How does a small helical protein hold on to a patch of strands and loops where oily and polar groups sit side by side? This site, on a cupin domain-containing protein from Kribbella, mixes valines and prolines with threonines, charged side chains and exposed backbone. A binder has to cover nonpolar surface while compensating the polar groups whose water it displaces.

Target sequence: MHKISGAGEFKHELPSHYVDQLTTKSLSVGTYSIPVGETDDQQPHREDEIYVVTTGRATLVTPSRTELIGPGDVLFVPAEEPHRFVDVTEDLALLVFFAPPYTGRHPDLPHPADAS

Starting binder, a 68-residue minibinder: NELLRRARDFLENGGDLYDFFMLAEQDPDVMRLHVLYHRNTPEGASDAERRAAAAIAIEELDEIERRQ

All structures and binding outcomes here are computed, not measured.

At the start, the binder's second helix presents Tyr18, Phe21 and Glu25 to the target, and its third presents Met31, His34, Val35, His38 and Arg39. Each variant is built on and compared with the reference, meaning the best design so far.

Problem: Would you expect A52E to help this binder engage the target?

Solution: No, predicted engagement seems unaffected, and the reference stays. Binder position 52 lies in the fourth helix, where neither alanine nor glutamate keeps steady contact with the target. The added charge apparently has nothing to act on.

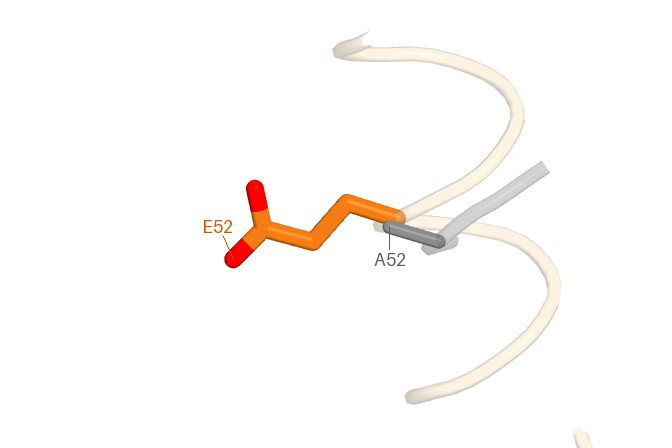
The A52E swap, with no target residue near enough to draw; close-ups show the old side chain in gray, the new in orange and target residues in blue. Only one of the repeated predictions is pictured each time, with dashes for its possible hydrogen bonds; the description keeps to bonds found in a majority of the models.

Problem: Should I prioritize F21D when choosing which binders to make?

Solution: No, predicted binding falls sharply. The binder's Phe21 rests against the target's Val61, Thr62, Pro63, Pro82 and His83, spanning a strand and neighboring loops. With aspartate, the binder cannot be placed reliably. A small carboxylate probably covers too little of this surface and is costly to strip of water.

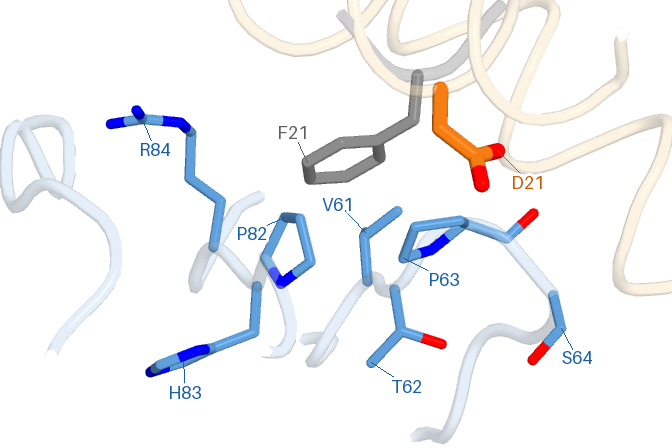
F21D, laid onto the earlier design's pose, near target Val61, Pro63, Pro82 and His83.

Problem: In terms of binding, is the M31F variant an improvement or a regression over the reference?

Solution: A predicted regression. The binder's Met31 lies against the target's Val61 and Val86, and phenylalanine leaves the binding arrangement uncertain. Both side chains are hydrophobic, so shape is the likely issue: methionine can bend around branched valines in ways a rigid ring cannot.

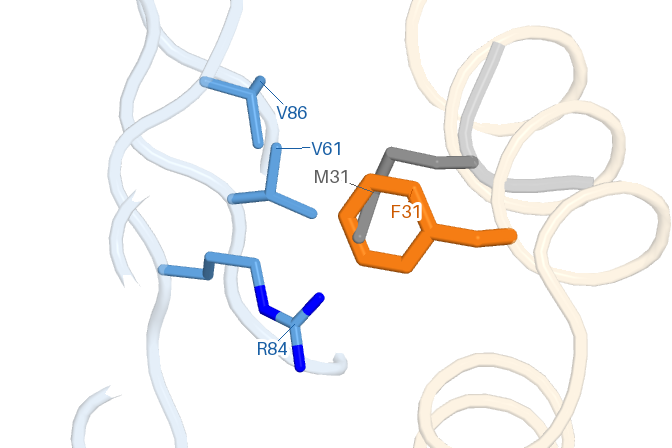
M31F beside target Val61, Arg84 and Val86.

Problem: How would E25H change the binder's engagement with the target?

Solution: It is predicted to weaken engagement. The binder's Glu25 forms a salt bridge with the target's Arg84, whereas the histidine variant finds no dependable placement. Histidine cannot supply a negative charge, which suggests that this pairing helps hold the binder in position.

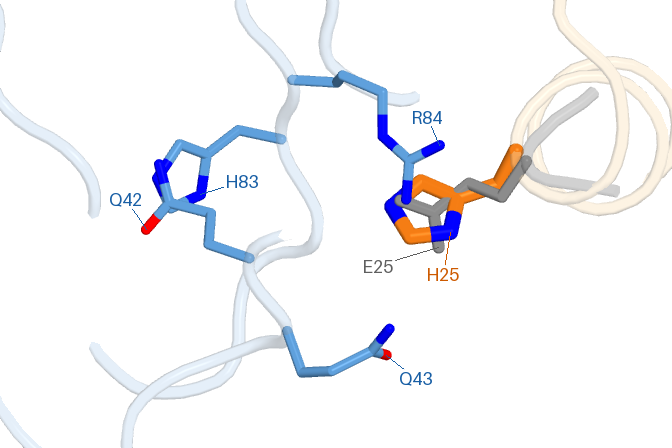
E25H near target Gln42, Gln43, His83 and Arg84.

Problem: Would you expect E25R with H34Y to help this binder engage the target?

Solution: No, the pair is predicted to hinder engagement. In the reference, Glu25 pairs with target Arg84, while His34 touches target Val61 and Pro63 and hydrogen bonds to the Thr62 backbone. The variant's position is unresolved. Arginine may repel Arg84 and tyrosine may crowd the strand, but their effects cannot be separated.

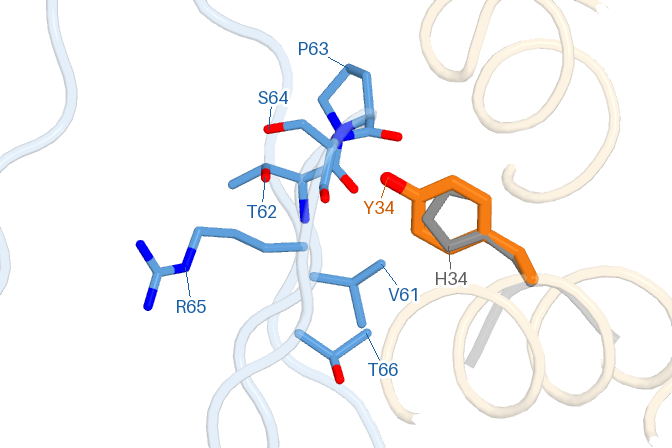
H34Y, laid onto the earlier design's pose, near target Val61, Thr62 and Pro63.

Problem: Should I prioritize L17E when choosing which binders to make?

Solution: Yes, predicted binding rises, and this variant becomes the reference. In the binder's second helix, Leu17 only grazes target Pro63. Glu17 brushes both Pro63 and Ser64, while binder Tyr18 loses its Pro63 contact. These small shifts do not explain the gain, though a polar side chain may suit a position at the water-exposed rim.

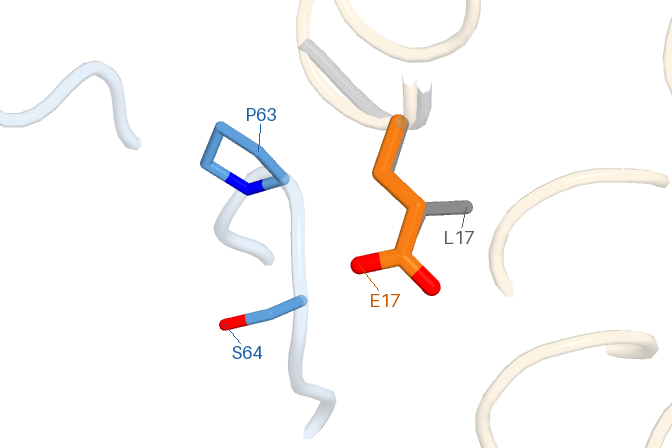
L17E beside target Pro63 and Ser64.

Problem: In terms of binding, is the Y18F variant an improvement or a regression over the reference?

Solution: Neither; it is predicted to perform on par, so Tyr18 stays. Both rings sit against the target's Pro82. The swap removes only a hydroxyl, which appears to contribute little here.

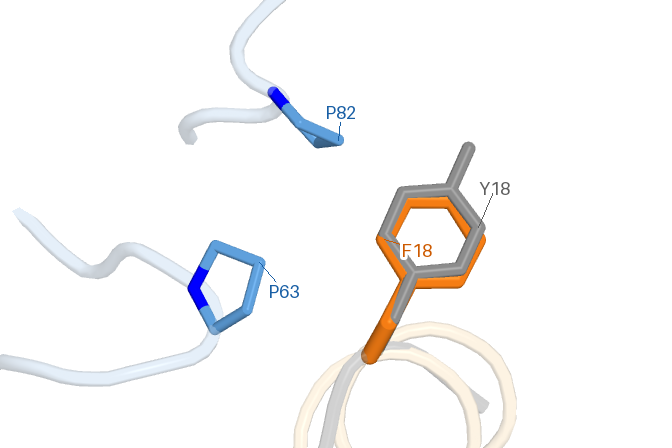
Y18F beside target Pro63 and Pro82.

Problem: How would H34Y with V35L change the binder's engagement with the target?

Solution: The pair is predicted to weaken it greatly. In the reference, His34 meets target Val61 and Pro63, and Val35 just skims Val61, Thr66 and Val86. The variant has no trustworthy docked position. Both variants carrying Tyr34 lose ground, hinting that its ring is too large, but it is never tested alone and Leu35 may contribute.

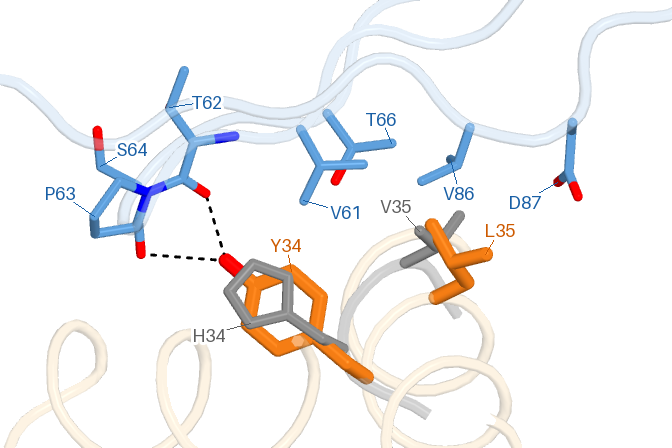
H34Y and V35L near target Val61, Pro63, Thr66 and Val86.

Problem: Would you expect H34L to help this binder engage the target?

Solution: Yes, it is predicted to help, and Leu34 joins Glu17 in the reference. Where His34 touches target Val61 and Pro63, leucine touches only Val61. Elsewhere, binder Glu17 settles against Pro63 and Ser64, and binder His38 trades a hydrogen bond to the Ser64 backbone for one to the Arg65 backbone. An aliphatic side chain plausibly matches the valine better than a polar ring and lets its neighbors seat themselves.

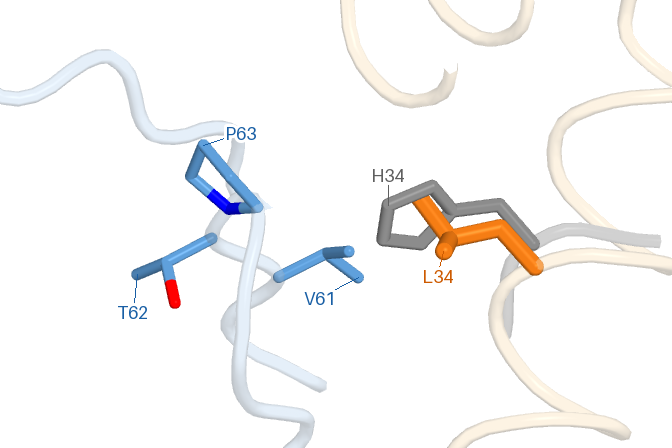
H34L beside target Val61, Thr62 and Pro63.

Problem: Should I prioritize Y18E when choosing which binders to make?

Solution: There is no particular reason to; predicted binding is about the same, and the reference stands. Binder Tyr18 now reaches both Pro63 and Pro82 of the target, and glutamate does likewise. With phenylalanine also tolerated, this position seems to need neither a ring nor a particular charge.

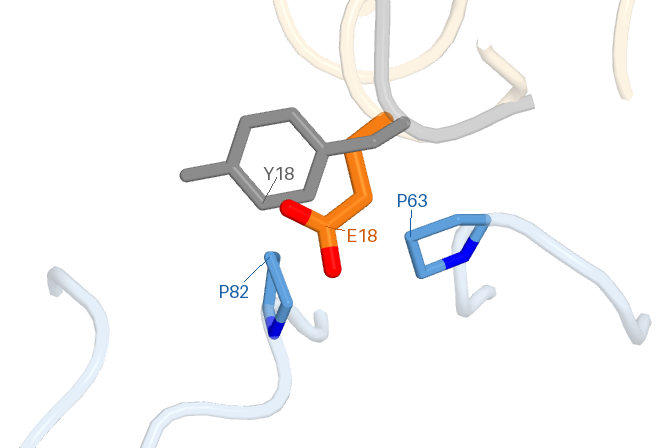
Y18E beside target Pro63 and Pro82.

Problem: In terms of binding, is the variant with Y18L and L34E an improvement or a regression over the reference?

Solution: A large predicted regression. The reference has Tyr18 against target Pro63 and Pro82 and Leu34 against Val61, but the variant cannot be docked with any certainty. Since position 18 tolerates other swaps, suspicion falls on Glu34, which would press a charge onto a nonpolar valine. Neither swap is isolated, however.

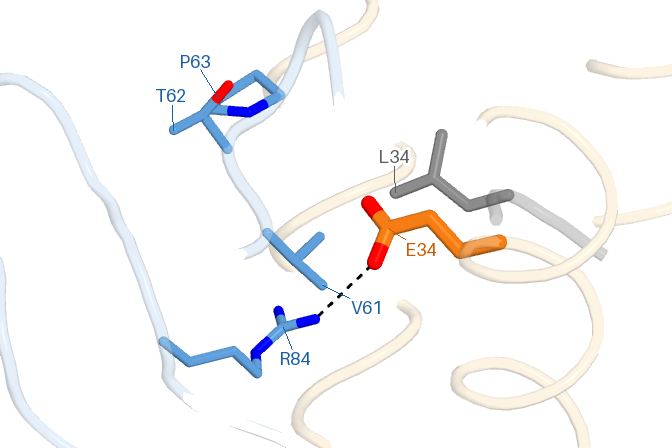
L34E near target Val61, Thr62, Pro63 and Arg84.

Problem: How would H38R change the binder's engagement with the target?

Solution: It is predicted to weaken engagement. The binder's His38 nestles against target Ser64, Arg65 and Thr66, hydrogen bonding to Thr66 and to the backbone of Pro63 and Arg65. Arginine keeps those bonds and adds one to the Thr62 backbone, while binder Arg39 gains a salt bridge with target Asp87.

However, the snug fit against Arg65 goes, binder Glu17 leaves Pro63 and Ser64, and binder Tyr18 leaves Pro82. The longer side chain may buy its polar bonds by nudging the second helix away.

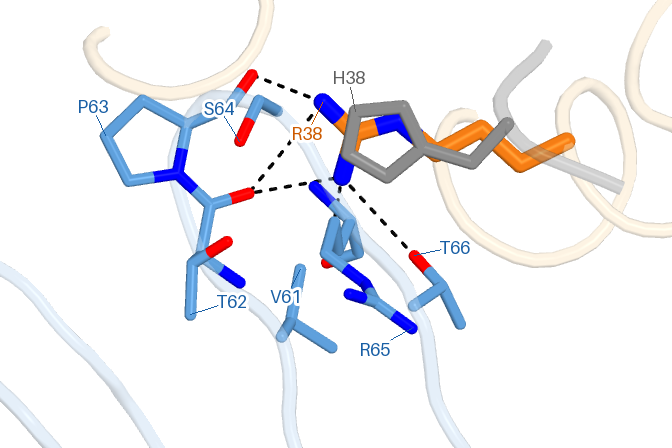
H38R beside the target stretch from Val61 to Thr66.

Problem: Would you expect E25D with V35M to help this binder engage the target?

Solution: Yes, the pair is predicted to help, and both swaps enter the reference. Binder Asp25 preserves the salt bridge with target Arg84. Val35 touches only target Thr66, whereas Met35 also reaches Val61 and Val86. Wider hydrophobic coverage by a flexible side chain is a plausible cause, though the shorter acid could share the credit.

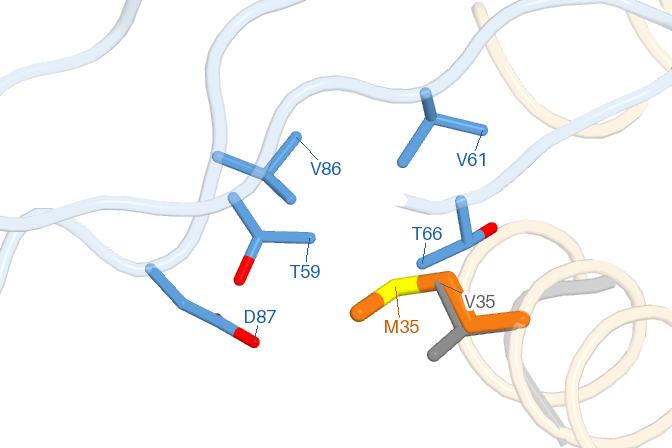
V35M near target Thr59, Val61, Thr66 and Val86.

Problem: Should I prioritize E17K with F21L when choosing which binders to make?

Solution: No, predicted binding drops steeply. In the reference, Glu17 lies against target Pro63 and Ser64, and Phe21 covers Val61 through Pro63 and Pro82 through Arg84. No convincing placement emerges for the variant. Leucine may lack the broad, flat face this patch seems to need, but the charge reversal at position 17 could also matter.

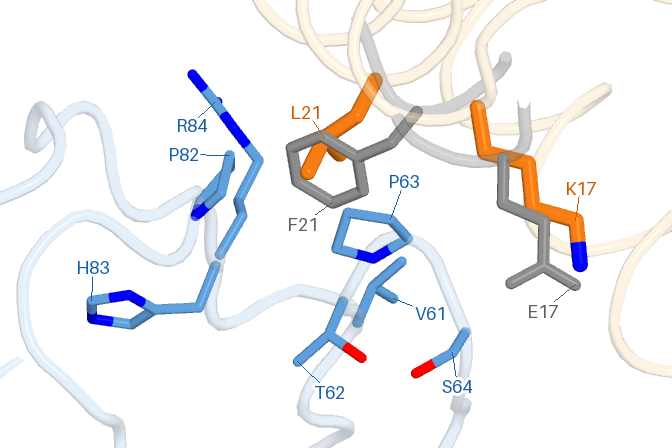
F21L and E17K near target Val61, Pro63, Ser64 and Pro82.

Problem: In terms of binding, is the variant with E17A and F21Y an improvement or a regression over the reference?

Solution: A predicted regression. Binder Ala17 keeps target Pro63 but loses Ser64. Tyr21 retains most of phenylalanine's contacts, giving up the close fit against target Arg84 while hydrogen bonding to the backbone of His83 and Arg84. Those bonds may not repay the cost of burying a hydroxyl, or the loss may come from trimming Glu17.

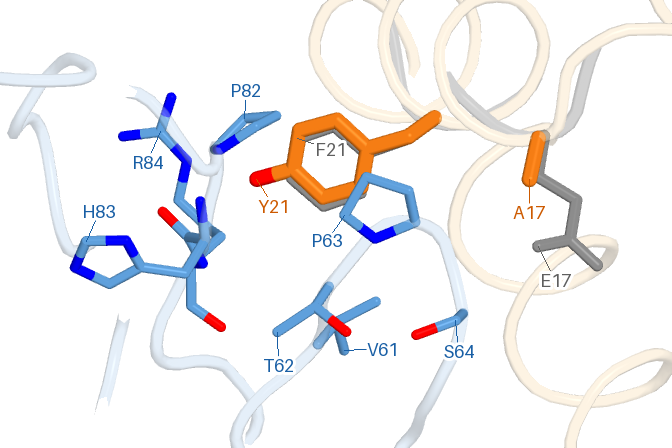
F21Y and E17A near target Pro63, Ser64, His83 and Arg84.

Problem: How would F21Y with R32N change the binder's engagement with the target?

Solution: The pair is predicted to weaken it, so the reference stays. Binder Tyr21 again exchanges its fit against target Arg84 for backbone bonds to His83 and Arg84. In the third helix, Arg32 forms a salt bridge with target Asp87, while Asn32 holds no lasting contact. Binder Glu17 also slips off Ser64. Tyrosine is common to both of these regressions, but the lost bridge is another reasonable explanation here.

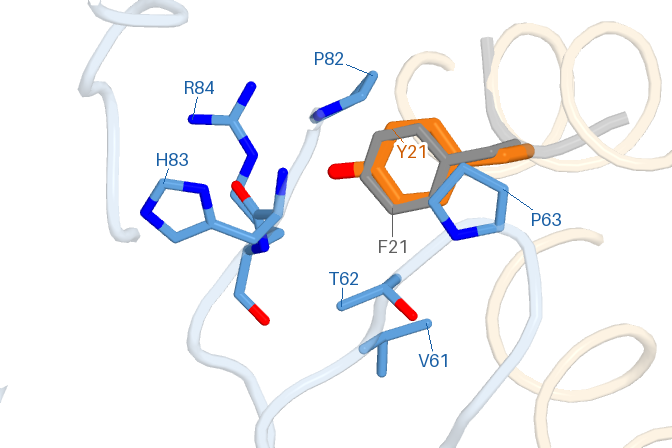
F21Y near target Val61, Pro63, Pro82, His83 and Arg84.

The best design overall carries L17E, E25D, H34L and V35M. Its predicted binding is far better than that of the start, and its interface is modelled with confidence.

Final binder: NELLRRARDFLENGGDEYDFFMLADQDPDVMRLLMLYHRNTPEGASDAERRAAAAIAIEELDEIERRQ

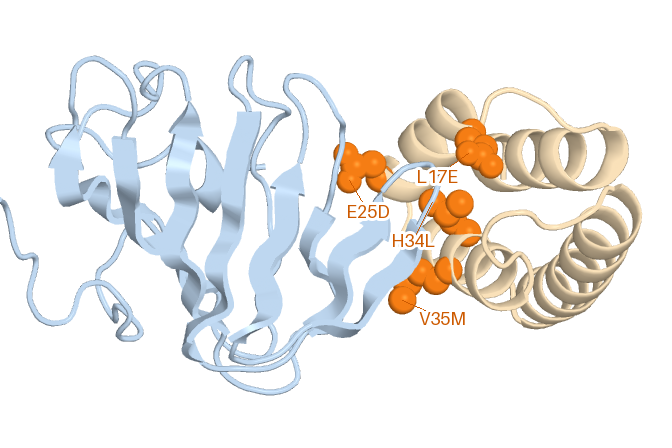
The final complex, with the target in pale blue, the binder in pale orange and side chains that differ from the start as orange spheres.

What does this target want from a binder? The predictions favor a well-fitted hydrophobic center around the target's Val61. That means phenylalanine at binder position 21, reaching across to Pro63 and Pro82, leucine at 34, and flexible methionines at 31 and probably 35, both extending to Val86.

Around that center, they favor an acid at binder position 25 facing target Arg84, a compact histidine at 38 bonding to the backbone of Pro63 and Arg65, and glutamate at 17 on the rim. Binder Arg32, opposite target Asp87, seems worth keeping, although it is never changed alone. Positions 18 and 52 accept the swaps tried singly.

The predictions argue against aspartate at 21, phenylalanine at 31, histidine at 25 and arginine at 38. On evidence from paired swaps only, they also discourage leucine or tyrosine at 21, arginine at 25, and tyrosine or glutamate at 34. Extra hydrogen bonds do not ensure better predicted binding when the surrounding fit suffers.